# A nanobody against a bacterial glutaredoxin domain-containing protein

The surface this nanobody covers combines the target's C-terminal helix, a second helix bearing histidine and tyrosine, and a loop that leads into a strand. The target is a bacterial glutaredoxin domain-containing protein. Every structure and effect on binding below is a prediction model's estimate, presumably sensible but not measured.

Target sequence: MIIYVYSKCSTCQQAIRFLKQKKLFFTCKEILEQAPSLQELQKMFHYQNENLKKLFNTSGKLYRELQIAEKMPSLTKEDALVLLSKHGMLVKRPFFLGEGFGLVGFKEEEWNYYL

Starting nanobody (VHH): EVQLVESGGGLVQPGGSLRLSCAASGFTDGLFLMSWVRQAPGKGLEWIGRIKVADRVDYNPSLKSLVTISRDNSKNTLYLQMNSLRAEDTATYYCARPPRGGGPRLFAFDIWGQGTTVTVSS

Modelled complex:
Amino acid sequence: MIIYVYSKCSTCQQAIRFLKQKKLFFTCKEILEQAPSLQELQKMFHYQNENLKKLFNTSGKLYRELQIAEKMPSLTKEDALVLLSKHGMLVKRPFFLGEGFGLVGFKEEEWNYYL
Amino acid sequence: EVQLVESGGGLVQPGGSLRLSCAASGFTDGLFLMSWVRQAPGKGLEWIGRIKVADRVDYNPSLKSLVTISRDNSKNTLYLQMNSLRAEDTATYYCARPPRGGGPRLFAFDIWGQGTTVTVSS
């Protein structure tokens, strides 16, 4: 299992603590150093019921600067996923890929359902 | 196509034990996030438990001491071991899977087996 985090984000720190308390083995990557790959983003898109907006860090500066909200209706899924693969700060975090499921953002109730 | 088939039900004496099986076919994700659910005659559905990542199991607290959920991925089979059975455990037992991309909702299942009936009687 793999998780992408921003190390200074408190929500990401909560997710790491949650995984460690469950004694689960996982690979942790810094999202600024390595965005999720296109293939990982394609899996997450599927797991999030093909809701493209869920993959974006909609509260982030880069999301606003690039005017992603305004572009979303005309943005193909292929172009959006490529964009996310190149800009880790656009990706909703924590970004967790498990066995047969994926989670974006940390909500303890949701995470307890899968983990 | 995905199918779930429960088996192992039958008549058992009070205080007895029984192991139910759920054979799965057509699953691409294995037996991930499978649940056991039961329905006593004339009653609503009662959630028993859910198997998750690394064979971790969430149990209904009221049933936790009486049941054990496990799986054998090589046989694509989910198990429910029940011990110290009482008349109130008489029910139809189902294995079930939640829809893909669903949230944490109780009884949000899109694939069900036909059920296997357990009768606890003297």

Residues are numbered sequentially along each chain, not by an antibody scheme. Each variant is built on the current lead, meaning the best design so far, and is compared with it.

## CDR1, CDR2 and the target's C-terminus

The variant p.Asp29Thr + p.Leu33Trp + p.Lys52Phe ranks worse than the starting design, which remains the current lead. Originally, binder Asp29 rests against target Gly100, and binder Leu33 against target Tyr113 and Tyr114. Binder Lys52 lies along target Tyr114 and Leu115 and donates a hydrogen bond to the Asn112 backbone, which a phenylalanine side chain cannot do. The model cannot place the variant reliably, and no single substitution can be blamed.

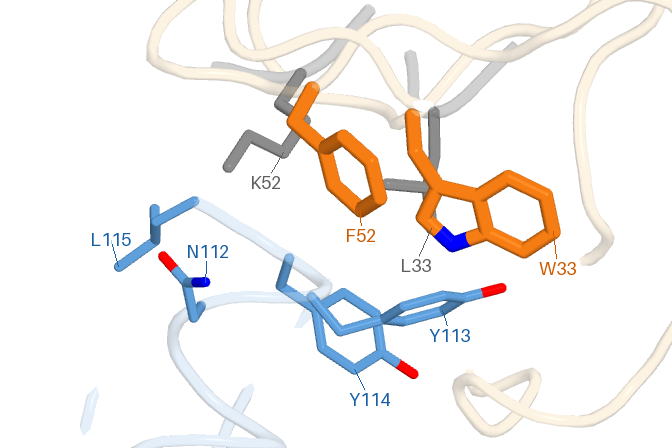
Binder p.Lys52Phe and p.Leu33Trp beside target Asn112 to Leu115, with old side chains gray, new ones orange and target residues blue. Here and below, any dashes link polar atoms that lie close in one sampled model; a bond that most other predictions lack is treated as absent in the text.

## CDR3 along the tyrosine-bearing helices

With p.Pro104Gly, predicted affinity increases greatly, and this variant becomes the current lead. The proline sits against target Glu109, Glu110 and Tyr113, whereas glycine only grazes Glu109 and Tyr113. Elsewhere, the backbone of binder Pro99 gains a hydrogen bond to target Tyr114, binder Arg100 reaches target Gly100, and binder Phe32 trades target Phe101 and Tyr114 for Glu99. Removing the rigid ring probably lets CDR3 settle into a better shape.

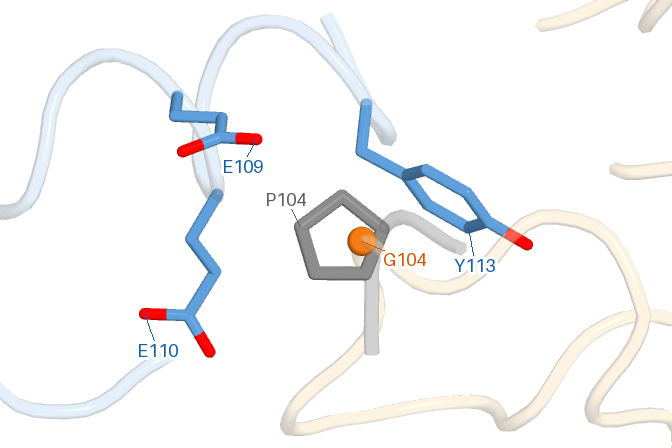
Binder p.Pro104Gly beside target Glu109, Glu110 and Tyr113.

Next door, p.Gly103Ala ranks far lower. The glycine backbone hydrogen-bonds to target Tyr114, but alanine makes no lasting contact. Binder Pro99 also loses its bond to that tyrosine, and binder Arg50 its bond to the target Tyr113 backbone. Such wide effects from one methyl group suggest that the loop's shape depends on glycine here.

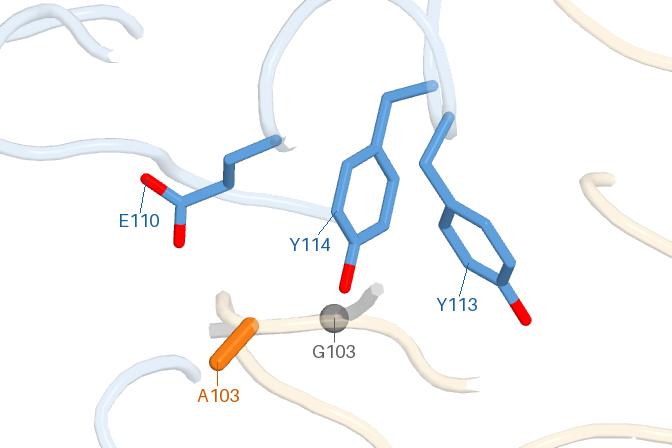
Binder p.Gly103Ala with target Glu110, Tyr113 and Tyr114.

The substitution p.Gly101Val makes the nanobody much less likely to bind, by the model. In the current lead, the backbone of binder Gly101 hydrogen-bonds to the target's Tyr47 backbone and to its Tyr114. A branched side chain may obstruct this close approach, although the variant's placement is too uncertain to tell.

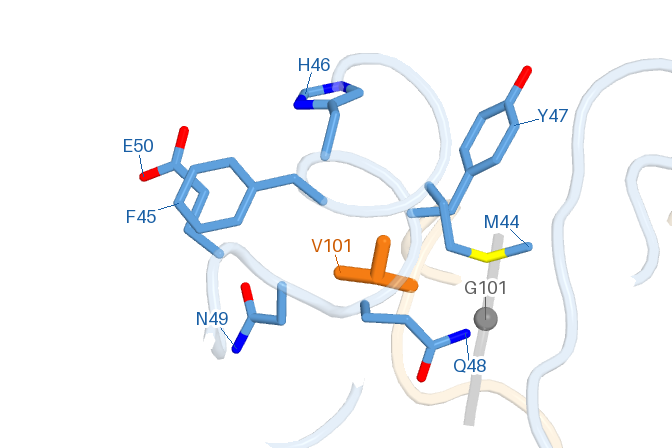
Binder p.Gly101Val laid onto the earlier design's pose, beside target Met44 to Glu50.

Under p.Pro99Thr, the modelled interface deteriorates sharply. The backbone hydrogen bond to target Tyr114 gives way to a glancing touch, and binder Arg100 comes off target Gly100 and Phe101. Proline restricts backbone rotation, so here it plausibly holds both itself and its neighbour in position.

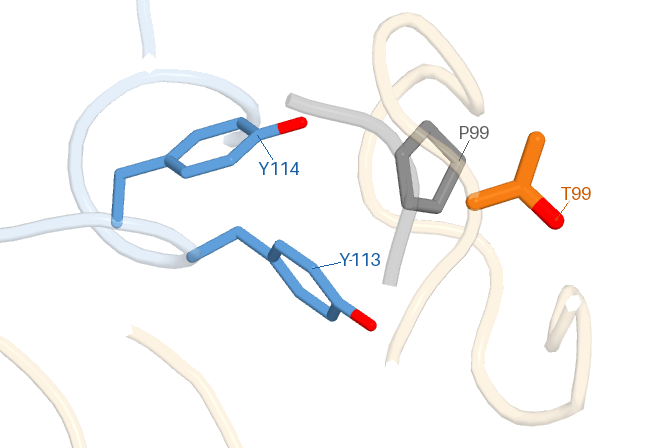
Binder p.Pro99Thr near target Tyr113 and Tyr114.

The variant p.Arg100Tyr ranks far worse. Arginine hydrogen-bonds to target His46, lies against target Tyr47, Gly100 and Phe101, and pairs backbone to backbone with target Gly102. Tyrosine only leans on His46, and binder Pro98 and Pro99 lose contacts too, despite some gains further along CDR3. A stiff ring seems unable to follow the path of a flexible polar chain.

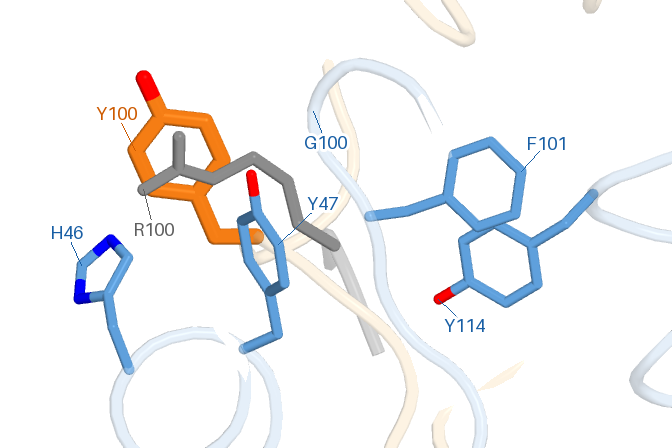
Binder p.Arg100Tyr among target His46, Tyr47, Gly100, Phe101 and Tyr114.

## CDR1, CDR2 and the target's Glu99 loop

The combination p.Asp29Glu + p.Phe32Asn + p.Ala54Arg ranks higher and is carried forward as the current lead. Binder Glu29, longer than aspartate, keeps the contact with target Gly100 and adds a hydrogen bond to target Tyr47. Binder Asn32 touches target Glu99 as phenylalanine does, but also bonds to its backbone. Binder Arg54 forms a salt bridge with the same glutamate, where alanine has no stable contact.

Polar partners appear to suit this acidic loop, even though binder Val53 loses touch with target Met1 and Leu24. Because the substitutions arrive together, their separate contributions are unknown.

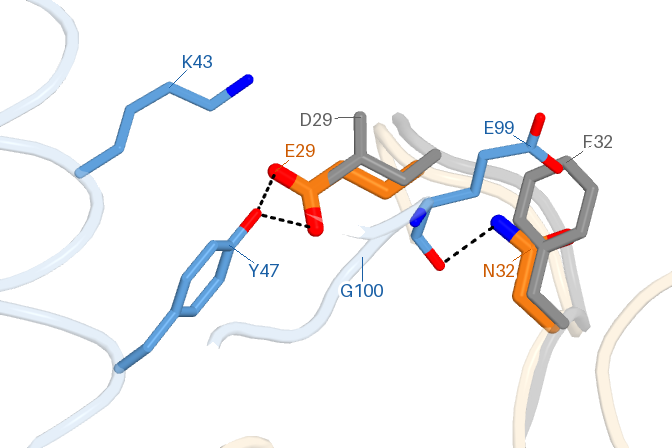
Binder p.Asp29Glu and p.Phe32Asn with target Lys43, Tyr47, Glu99 and Gly100.

## The base and tip of CDR3

Predicted affinity decreases steeply with p.Pro98Val + p.Arg100Met + p.Gly104Ser. Binder Val98 keeps proline's contact with target Tyr113 and adds Tyr114, while binder Ser104 loses glycine's light touch on Tyr113. Binder Met100 retains the backbone pairing with target Gly102 and rests on target His46 and Tyr47, but lacks arginine's hydrogen bond to His46 and its contacts with target Gly100 and Phe101. Losing the polar tip may matter, but this variant does not isolate it.

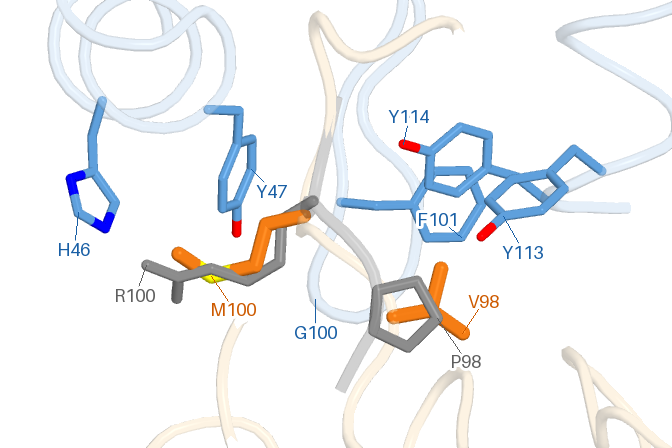
Binder p.Arg100Met and p.Pro98Val with target His46, Tyr47, Gly100, Phe101, Tyr113 and Tyr114.

At the tip, p.Gly103Pro ranks far below the current lead. The glycine backbone bonds to target Tyr114, while the variant yields no dependable arrangement to inspect. Proline lacks an amide hydrogen and allows few backbone angles, either of which could disrupt the turn.

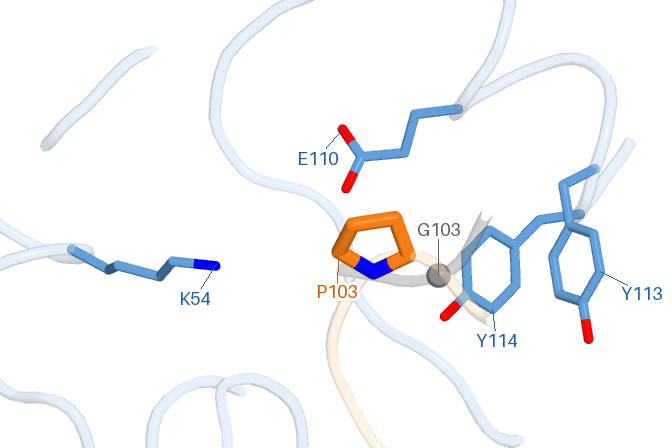
Binder p.Gly103Pro near target Lys54, Glu110, Tyr113 and Tyr114.

By the model, p.Asn32Phe + p.Pro99Thr + p.Arg100Phe is much less likely to bind. Binder Phe32 still touches target Glu99 but drops the bond to its backbone, and binder positions 99 and 101 lose their bonds to target Tyr114. Binder Phe100 lies on target His46 and Tyr47 and gains a backbone bond to target Asn49, yet gives up the bonds to target His46 and Gly102. The result fits the earlier threonine and tyrosine variants, though the cost cannot be apportioned.

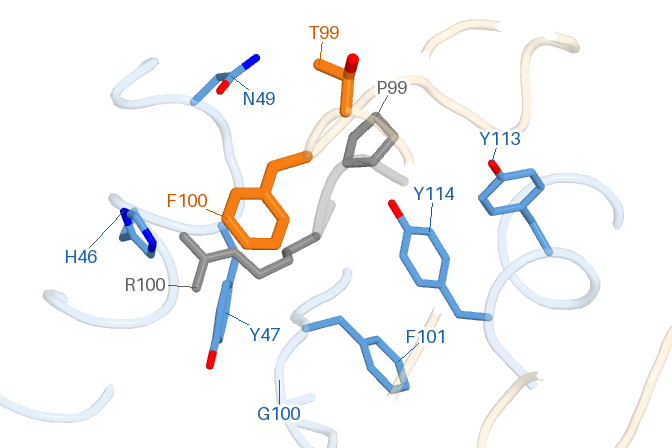
Binder p.Arg100Phe and p.Pro99Thr with target residues including His46, Tyr47, Asn49 and Tyr114.

With p.Gly103Met, the design ranks lower. Methionine reaches target Glu109 and Glu110, but the backbone bond to target Tyr114 disappears, as does the pairing of binder Gly101 with target Tyr47. A nonpolar chain against acidic residues is probably poor compensation.

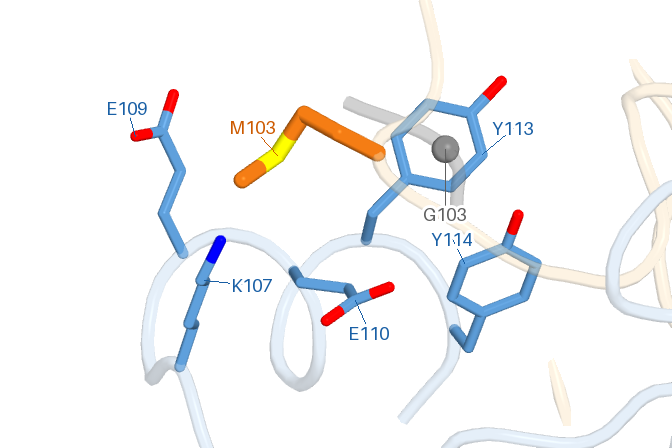
Binder p.Gly103Met beside target Lys107, Glu109, Glu110, Tyr113 and Tyr114.

When the substitution is p.Gly103Trp, the modelled interface deteriorates greatly. Tryptophan spreads over target Lys107, Glu109, Glu110, Tyr113 and Tyr114 and hydrogen-bonds to Glu110, replacing glycine's backbone bond to Tyr114. Meanwhile, binder Glu29 loses its bond to target Tyr47, binder Arg50 its bond to target Tyr113, and binder Pro98 its contact with Tyr113. The added local contact apparently comes at the expense of the wider fit.

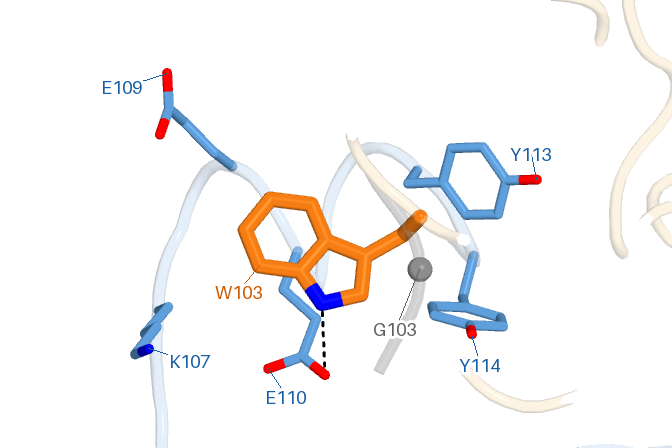
Binder p.Gly103Trp beside target Lys107, Glu109, Glu110, Tyr113 and Tyr114.

The variant p.Arg100Gln ranks better and takes over as the current lead. Glutamine keeps the contact with target Tyr47 and the backbone pairing with target Gly102. It leaves target His46 and Phe101 and hydrogen-bonds to the target Gly100 backbone, as binder Glu29 now does too. The backbone of binder Gly101 switches from target Tyr114 to Gln48, and that of binder Gly102 picks up Tyr114. Positive charge thus seems unnecessary here, and a shorter polar chain may seat the loop more snugly.

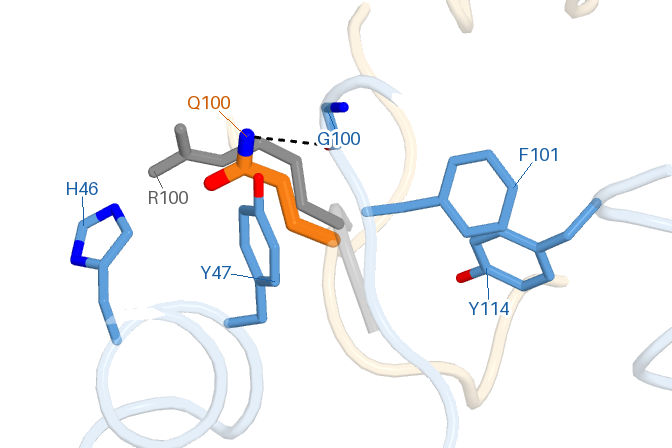
Binder p.Arg100Gln among target His46, Tyr47, Gly100, Phe101 and Tyr114.

## The middle of CDR1

Predicted affinity is essentially unchanged by p.Leu31Ile, and the current lead keeps its leucine. Neither residue makes sustained contact with the target, which is consistent with a neutral exchange of similar hydrophobic side chains.

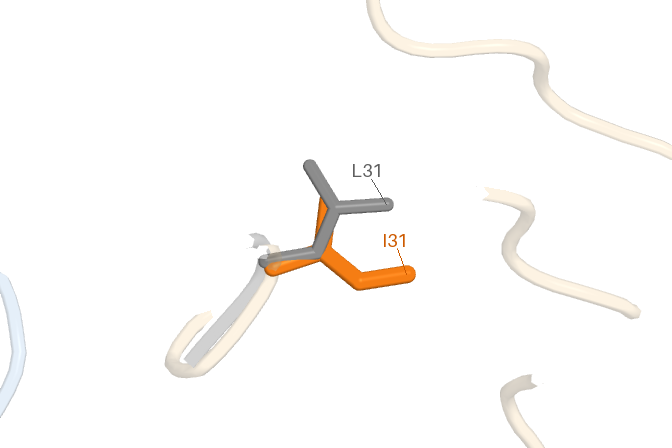
Binder p.Leu31Ile, with no target residue close enough to draw.

## The glycine stretch of CDR3

The substitution p.Gly104Val ranks worse. In the current lead, the backbone of binder Gly104 bonds to target Tyr114, whereas valine sits against target Glu109 and Glu110. Binder Gln100 gains contacts, but backbone bonds from binder Gly101 to target Gln48 and from binder Arg105 to target Tyr113 are lost. Like the original proline, valine may keep the main chain from lying close to the helix.

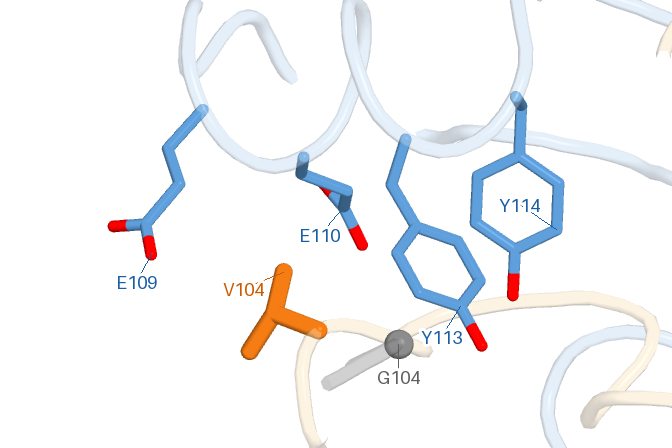
Binder p.Gly104Val near target Glu109, Glu110, Tyr113 and Tyr114.

For p.Gly101Leu, predicted affinity decreases by a wide margin. Leucine touches target Tyr47 but makes neither of glycine's backbone bonds, to target Tyr47 and Gln48. Further away, binder Glu29 loses its salt bridge with target Lys43, and binder Asn32 and Pro98 lose packing contacts. Together with the valine result, this suggests that the site has little room for a bulky side chain.

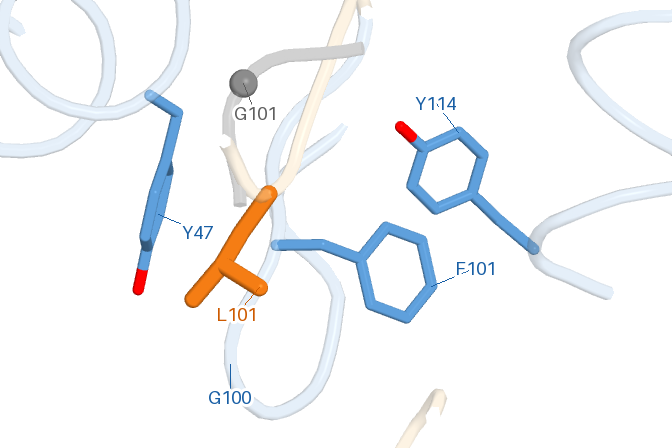
Binder p.Gly101Leu, with the old binder laid onto the new pose, near target Tyr47, Gly100, Phe101 and Tyr114.

## The whole interface

The best design overall carries p.Asp29Glu + p.Phe32Asn + p.Ala54Arg + p.Arg100Gln + p.Pro104Gly. It ranks far better than the start, and its interface is predicted with confidence.

Final nanobody: EVQLVESGGGLVQPGGSLRLSCAASGFTEGLNLMSWVRQAPGKGLEWIGRIKVRDRVDYNPSLKSLVTISRDNSKNTLYLQMNSLRAEDTATYYCARPPQGGGGRLFAFDIWGQGTTVTVSS

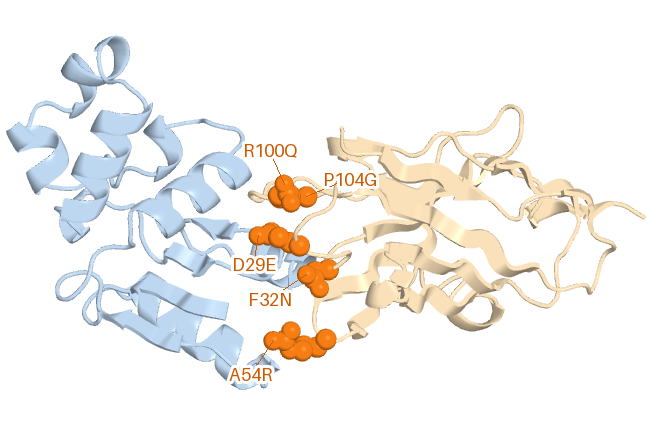
The final complex, with the target pale blue, the binder pale orange and side chains that differ from the start as orange spheres.

The predictions favor a CDR3 that grips mainly through its backbone. Binder Pro99 and the run from Gly101 to Arg105 offer main-chain hydrogen bonds to target Tyr47, Gln48, Glu110, Tyr113 and especially Tyr114. Proline is preferred at binder position 99, and glycine outranks every alternative tried at 101, 103 and 104. Position 100 favors a flexible polar side chain, with glutamine ahead of arginine.

Around the target's Glu99 loop, the model prefers binder Glu29, Asn32 and Arg54 as a set: an acid for target Lys43 and Tyr47, an amide for the Glu99 backbone, and a base for its carboxylate. Binder Leu33, Arg50, Lys52 and Pro98 cover the target's C-terminal end, and binder Arg56 meets target Lys22, although none of these is tested alone.

The predictions argue against an aromatic ring at binder position 100 and against filling the glycine stretch with side chains. Even when such substitutions add local contact, they tend to cost the backbone hydrogen bonds on which this modelled interface appears to depend.